Interviewer: The target is the ribosome maturation factor RimM from Bacteroidota, with the sequence: MLILEGAKAGRISKPYGLRGEVNTILEPQAGNNIEPDNPLFIDIDGQRVPFFVEEVELVSSEQAIIKFEFVDTLEAARVVSGCDIYFDMRHQPDPSDSGNEMANLIGYTASDKASGLLGKISDYLPHPMNPVFVIQFEAKELIVPAVRDFIDHINPKEKSIQFILPEGLTSL

The starting minibinder is: SKQYMIALNITKWMLRKGYITEEDEALLMKFFEDYDAAGGDVEEALAKVPPEDLPRIYSLLALYQYVKRRFRQ

Backbone model:
Amino acid sequence: MLILEGAKAGRISKPYGLRGEVNTILEPQAGNNIEPDNPLFIDIDGQRVPFFVEEVELVSSEQAIIKFEFVDTLEAARVVSGCDIYFDMRHQPDPSDSGNEMANLIGYTASDKASGLLGKISDYLPHPMNPVFVIQFEAKELIVPAVRDFIDHINPKEKSIQFILPEGLTSL
Amino acid sequence: SKQYMIALNITKWMLRKGYITEEDEALLMKFFEDYDAAGGDVEEALAKVPPEDLPRIYSLLALYQYVKRRFRQ
Repeated sequence: MLILEGAKAGRISKPYGLRGEVNTILEPQAGNNIEPDNPLFIDIDGQRVPFFVEEVELVSSEQAIIKFEFVDTLEAARVVSGCDIYFDMRHQPDPSDSGNEMANLIGYTASDKASGLLGKISDYLPHPMNPVFVIQFEAKELIVPAVRDFIDHINPKEKSIQFILPEGLTSL
Repeated sequence: SKQYMIALNITKWMLRKGYITEEDEALLMKFFEDYDAAGGDVEEALAKVPPEDLPRIYSLLALYQYVKRRFRQ
């Protein structure tokens, strides 16, 4: 087993009421670190998904009633019931670490490891936290996040770049 | 649905981390609302996106999938 990352806060036991609140069973002293407007990470199907706390009511040292943002109905509360909750994610996404280097890729031929040829990079939009490439193929444009995790490799000699794009981009 | 709650929360987190703007958040949340209302029919949800917004929506969805994948245990 890998060493656990992110301290466990507890577990959602069951819905409380009809408007989306949930009962939670807390690890010792965990309640002291649960604050409104901060996220807890609910483990849903192996993913620690951030859910922002709207309100917390400490019932005891081991129990709290929590209202999470976007969990607004009994049905929604049932969906998250039984899930473990954590204070941290295991690994934080890297938003972007290059502006100048990415601009130099304009003109490169872009391909995706799974999908093949995407086209030619025609523009780089250096939005501080959402940088993107514009890729032209014939009369179509494709917008690809300019983040290092989506780049398999860059070949400056051949002026080519290969991406590893998420399934959602190619299916949506 | 479960997918819808996950999508909304990750979108909010992306805003809080500065990965997207408030305008991007609104666009992405509207798409997820339409996607959920369509029972998960991507083509139906995309059909409701104005054509001028489609390139941005694709970029936001790619970023969303990247972020969502990084939450895996």

Designer: The structures are all models, so every effect on binding is a prediction rather than a measurement.

Interviewer: Imagine the binder with only R16M, in helix 1. How does its affinity compare with the starting design, our initial reference?

Designer: Predicted affinity is roughly unchanged, so the reference stays. R16 lies against the target's F52, forms a salt bridge with D37 and hydrogen-bonds to that residue's backbone. Methionine keeps only the F52 contact, and the binder shifts. The D37 bonds appear dispensable here.

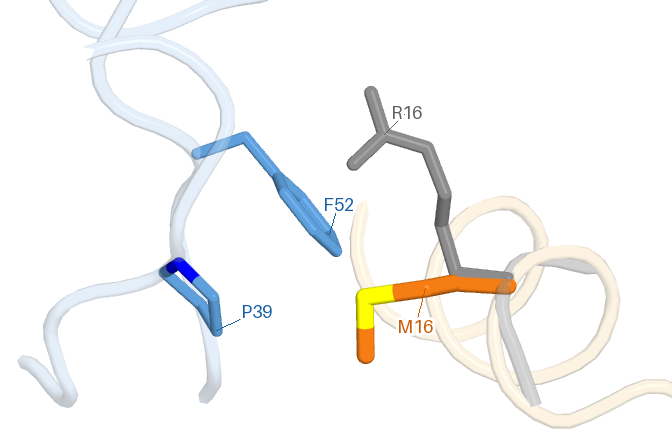
R16M near the target's P39 and F52, with the old binder overlaid on the new pose; close-ups show the old side chain in gray, the new in orange and target residues in blue. Each close-up shows one of several predicted models, with close polar atoms joined by dashes; the text follows the consensus of the predictions, so the two can differ.

Interviewer: Would F71M, in helix 4, leave it binding any differently?

Designer: Yes, it is predicted to bind more strongly, and this mutant becomes the reference. Both residues touch the target's P50 and M89 and make a backbone hydrogen bond with R48. Methionine also packs against R48, so its flexible chain may fit this surface better than a rigid ring.

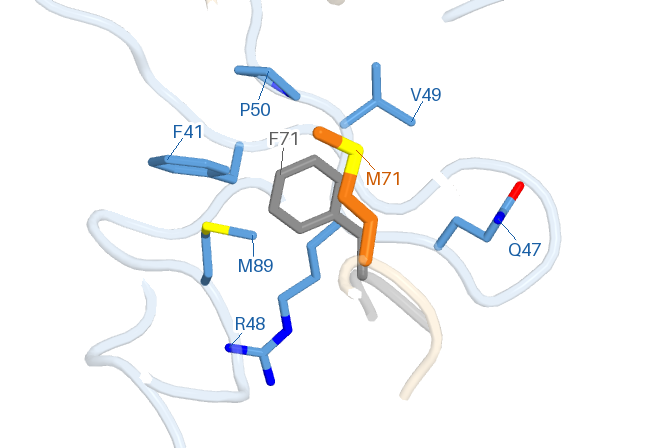
F71M with the target's R48, P50 and M89.

Interviewer: Does K17H+P55A, in helices 1 and 4, disrupt association?

Designer: Yes, in the model, so neither is kept. K17 has no steady partner, and histidine only grazes the target's H127. Position 55 trades faint contacts with the target's E141 and I143 for one with L142. The binder's Y19 and Y66 gain contacts, while its L61 and A62 lose the target's L172 and P145. That lost packing may matter, but I can't separate the two substitutions.

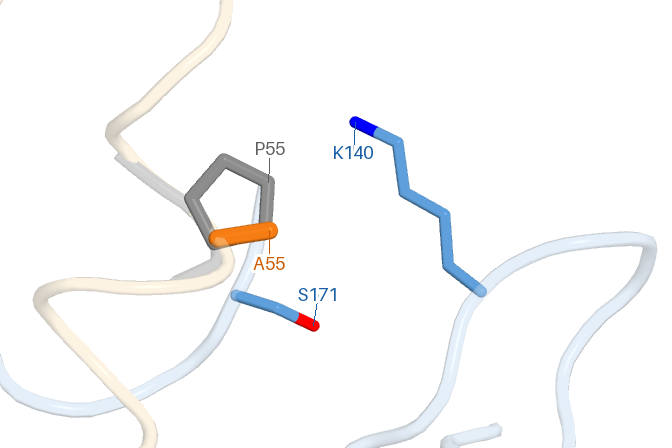
P55A near the target's K140 and S171, with the old binder overlaid on the new pose.

Interviewer: Does R70W, in helix 4, improve binding?

Designer: No, the prediction is roughly neutral, and we keep arginine. R70 rests on the target's P93, and tryptophan extends that contact to M89, H91 and Q92. Meanwhile the binder's L61 and A62 lose packing farther back along the helix, which may offset what the large ring adds.

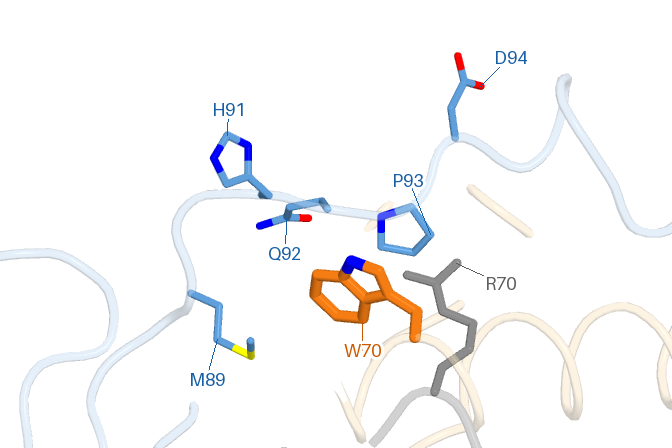
R70W with the target's M89, H91, Q92 and P93.

Interviewer: Is V42K+P55F, in helices 3 and 4, likely to gain or lose affinity?

Designer: It is expected to lose affinity and is set aside. Phenylalanine at 55 reaches the target's V132 and I143, but lysine at 42 gives up valine's contact with L172 and finds no steady replacement. The binder's L61 also loses L172, and its Y66 loses the target's F150. The nonpolar contacts lost may outweigh those gained, though neither substitution can be blamed alone.

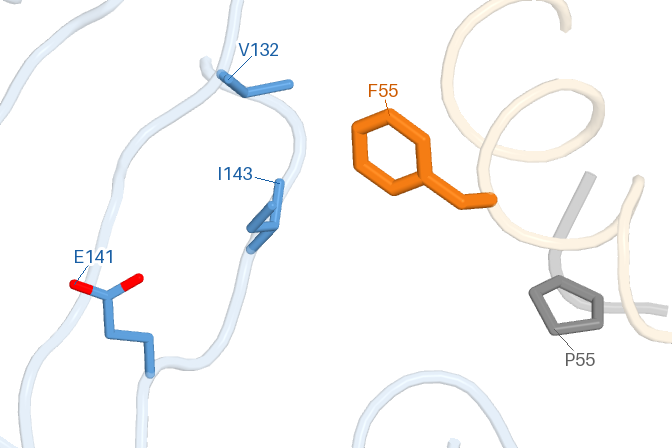
P55F with the target's V132, E141 and I143.

Interviewer: Can you tell me whether R70I damages the interface?

Designer: Yes, predicted binding suffers, so R70 stays. Isoleucine touches the target's M89 but loses P93, which both arginine and tryptophan reach. A short chain that branches close to the backbone may suit this site poorly, and it is also less favorable in a helix.

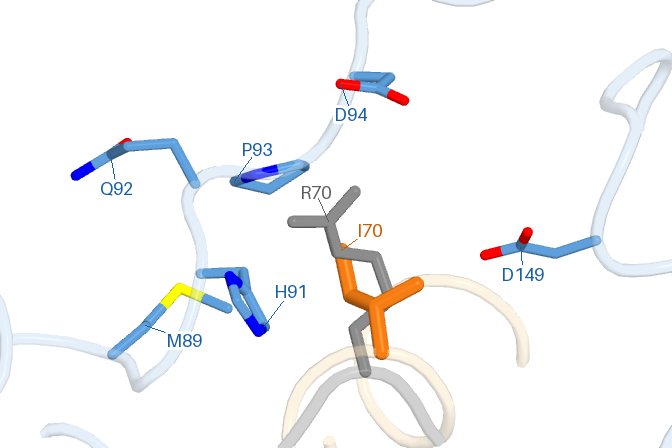
R70I with the target's M89, H91, Q92 and P93.

Interviewer: Suppose the only difference is K12L, in helix 1. How does affinity compare?

Designer: It is predicted to be lower than the reference's, so lysine stays. K12 lays its hydrocarbon stem against the target's F52 and F70 and forms a salt bridge with E69. Leucine keeps the aromatic contacts but cannot pair with the acid. The binder's R16 switches to E69, abandoning D37. Lysine seems valuable because it serves both the nonpolar patch and its charged edge.

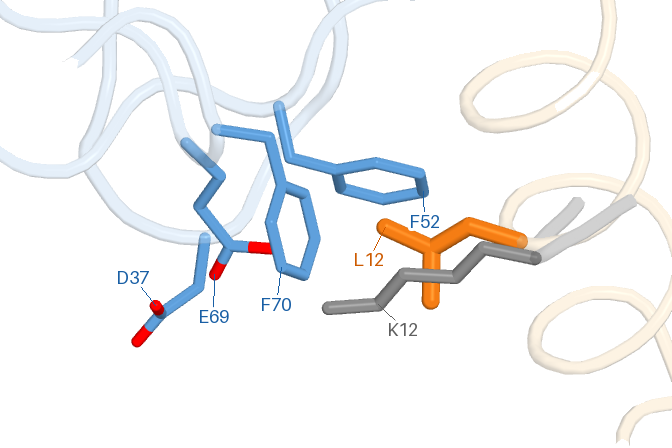
K12L with the target's D37, F52, E69 and F70.

Interviewer: Would N9A, also in helix 1, change how it binds?

Designer: Yes, modelled binding is far stronger, and this is the new reference. N9 sits against the target's F51 and F70, whereas alanine touches only F51. No added contact explains the gain. My inference is that a polar amide is costly to bury against those rings, while a small, helix-favoring methyl group fits comfortably.

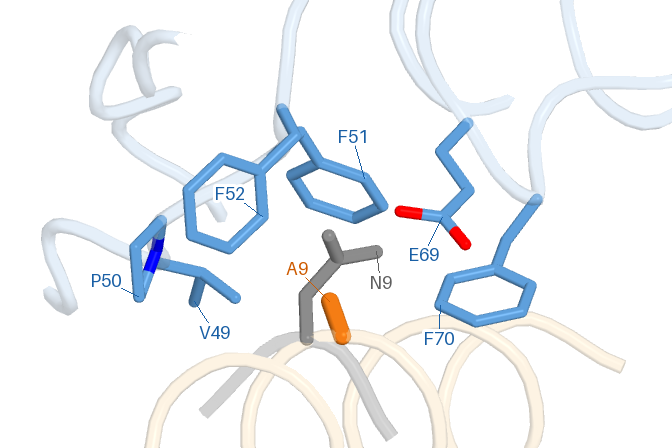
N9A with the target's P50, F51, F52 and F70.

Interviewer: Does W13V+A62Y, in helices 1 and 4, disrupt association?

Designer: Yes, severely in the prediction, and the pair is dropped. In the reference, W13 covers the target's P50, F52 and M89, while A62 has no steady partner. The mutant cannot be placed reliably, so I can't describe its contacts. Valine could leave a gap where the broad ring sits, or tyrosine could crowd the interface, or both.

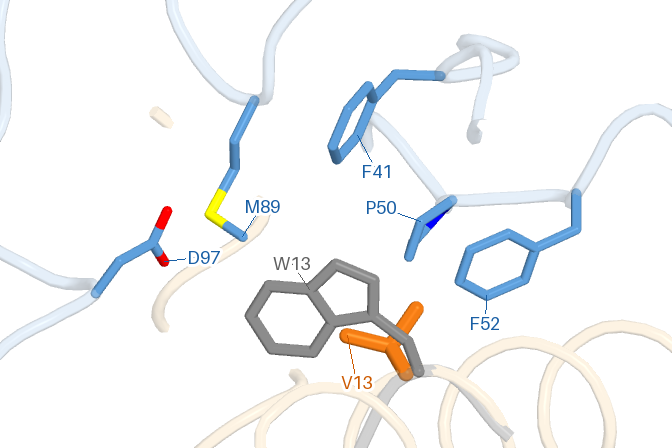
W13V near the target's P50, F52 and M89, with the mutant overlaid on the earlier design's pose.

Interviewer: Does A9L improve binding?

Designer: No, it makes predicted binding far worse, so alanine stays. A9 fits against the target's F51, but with leucine the model finds no dependable binding arrangement. Since asparagine also fares much worse than alanine, space is probably the main constraint here. Being nonpolar does not appear to be enough.

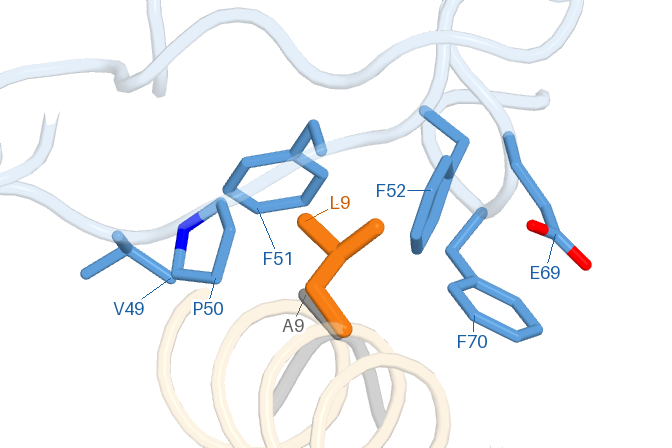
A9L near the target's F51, F52 and F70, with the mutant overlaid on the earlier design's pose.

Interviewer: Would you expect I6V, in helix 1, to gain or lose affinity?

Designer: Neither; predicted affinity holds, and the reference is unchanged. Valine meets the target's I44 and V49 just as isoleucine does. This nonpolar patch seems to tolerate a side chain one carbon shorter.

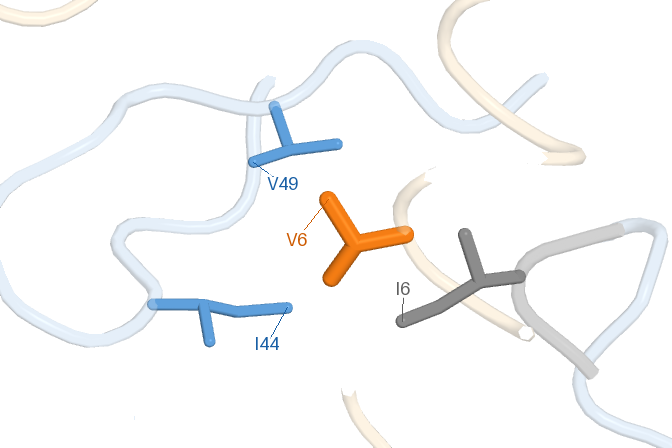
I6V with the target's I44 and V49.

Interviewer: Does Y66L, in helix 4, damage the interface?

Designer: No, binding is expected to hold, though without a gain to carry forward. Y66 touches the target's V147, and leucine keeps that contact and adds P145. The pose shifts, and the binder's W13 and M71 both lose the target's M89. The changes may roughly cancel, and the aromatic ring appears optional in this design.

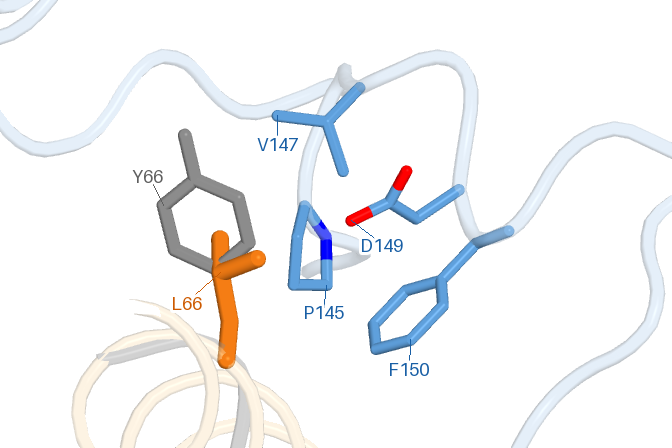
Y66L near the target's P145 and V147, with the old binder overlaid on the new pose.

Interviewer: Picture a mutant with A62E+K68R, both in helix 4. How does its affinity compare?

Designer: Predicted affinity is higher, making it the reference. Glutamate at 62 meets the target's P126, where alanine has no steady contact. Arginine at 68 keeps lysine's backbone hydrogen bond to the target's Q47 and trades packing against that residue for a further hydrogen bond, which suits a glutamine partner.

The binder also repositions. Its L63 reaches the target's P95, and its Y66 leaves V147 to lie against D94 and hydrogen-bond to its backbone. The gain may come from this new seating, and the credit belongs to the pair.

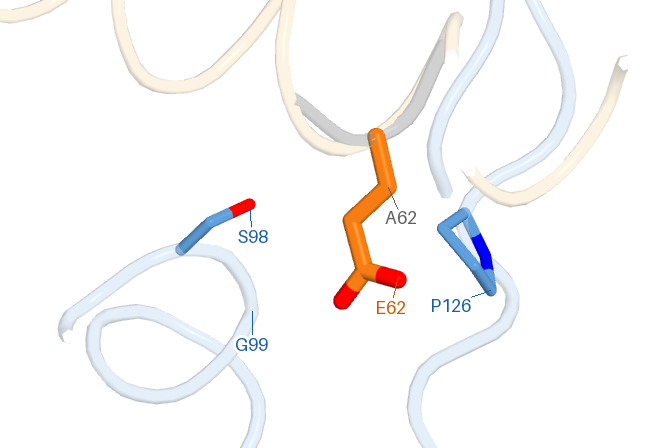
A62E near the target's S98, G99 and P126, with the old binder overlaid on the new pose.

Interviewer: Would Y19R, in the loop after helix 1, leave it binding differently?

Designer: No, essentially no differently in the model, so tyrosine stays. Y19 rests on the target's P95 and hydrogen-bonds to Q92 and the backbone of P93. Arginine finds no steady partner, and as the pose shifts, the binder's W13 and L63 lose contacts too. A new salt bridge from the binder's K17 to the target's D88 may partly compensate.

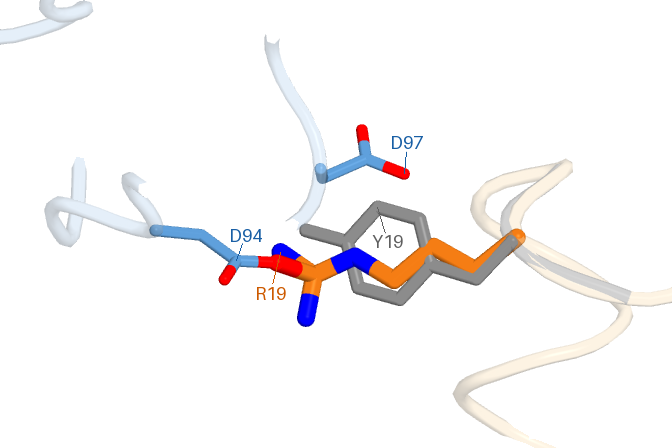
Y19R near the target's D94 and D97, with the old binder overlaid on the new pose.

Interviewer: Does Y19L disrupt association?

Designer: No, predicted association is about the same, and the reference stands. Leucine gives up tyrosine's hydrogen bonds and meets the target's I143 in a shifted pose. The binder's W13 and L63 again lose contacts, while its R68 gains packing against the target's Q47. With two such different replacements tolerated, Y19's bonds seem inessential.

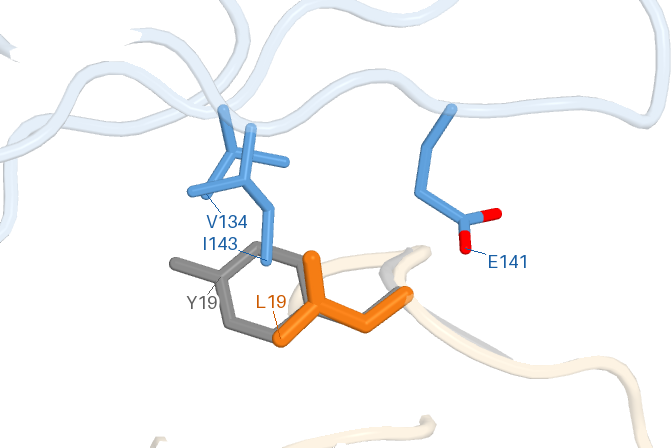
Y19L near the target's V134, E141 and I143, with the old binder overlaid on the new pose.

Interviewer: Does R70L improve binding?

Designer: No, it is predicted to be roughly neutral and is not adopted. Leucine loses the target's P93 and only brushes I3. The pose shifts, costing the binder's W13 and Y19 some contacts as well. The contacts don't explain why leucine is tolerated when isoleucine is not. Leucine suits helices better, but the references also differ, so losing P93 cannot simply be called harmful.

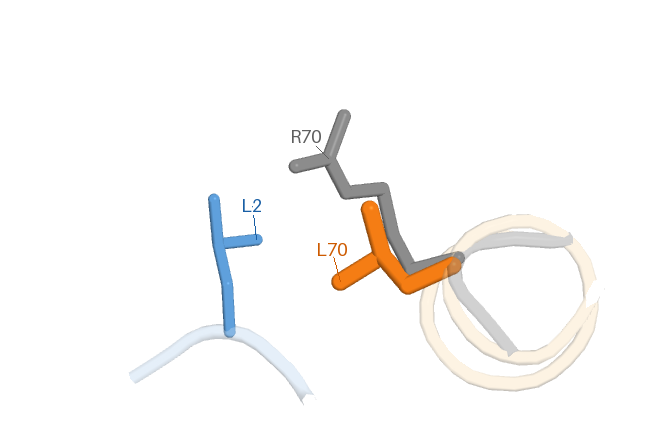
R70L near the target's L2, with the old binder overlaid on the new pose.

Interviewer: Which design comes out best overall?

Designer: The one carrying N9A+A62E+K68R+F71M. Its modelled interface is confident, and it is predicted to bind far better than the starting design. Its sequence is: SKQYMIALAITKWMLRKGYITEEDEALLMKFFEDYDAAGGDVEEALAKVPPEDLPRIYSLLELYQYVRRRMRQ

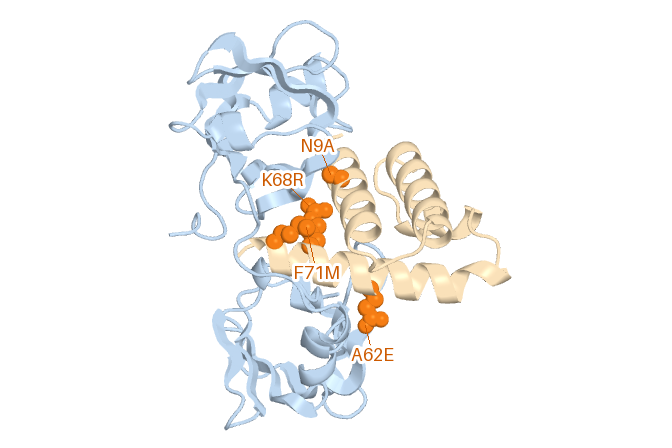
The final complex, with the target in pale blue, the binder in pale orange and side chains that differ from the start as orange spheres.

Interviewer: What does this target want from a binder?

Designer: The predictions favor a close fit between helix 1 and the target's nonpolar surface around V49, P50, F51, F52 and F70. On the binder, that means a tiny side chain at 9, isoleucine or valine at 6, and lysine at 12 to cover the rings and reach the target's E69. W13 looks worth keeping, although its replacement appears only in a pair.

In helix 4, they favor flexible methionine at 71, against the target's P50 and M89, and the combination of E62 and R68, facing its P126 and Q47. Binder positions 16, 19 and 66 look more forgiving.

They argue against larger side chains at 9, losing the charge at 12, isoleucine at 70, and the pairs K17H+P55A, V42K+P55F and especially W13V+A62Y. Extra contacts alone do not ensure stronger predicted binding, and one of the clearest gains comes from making a side chain smaller.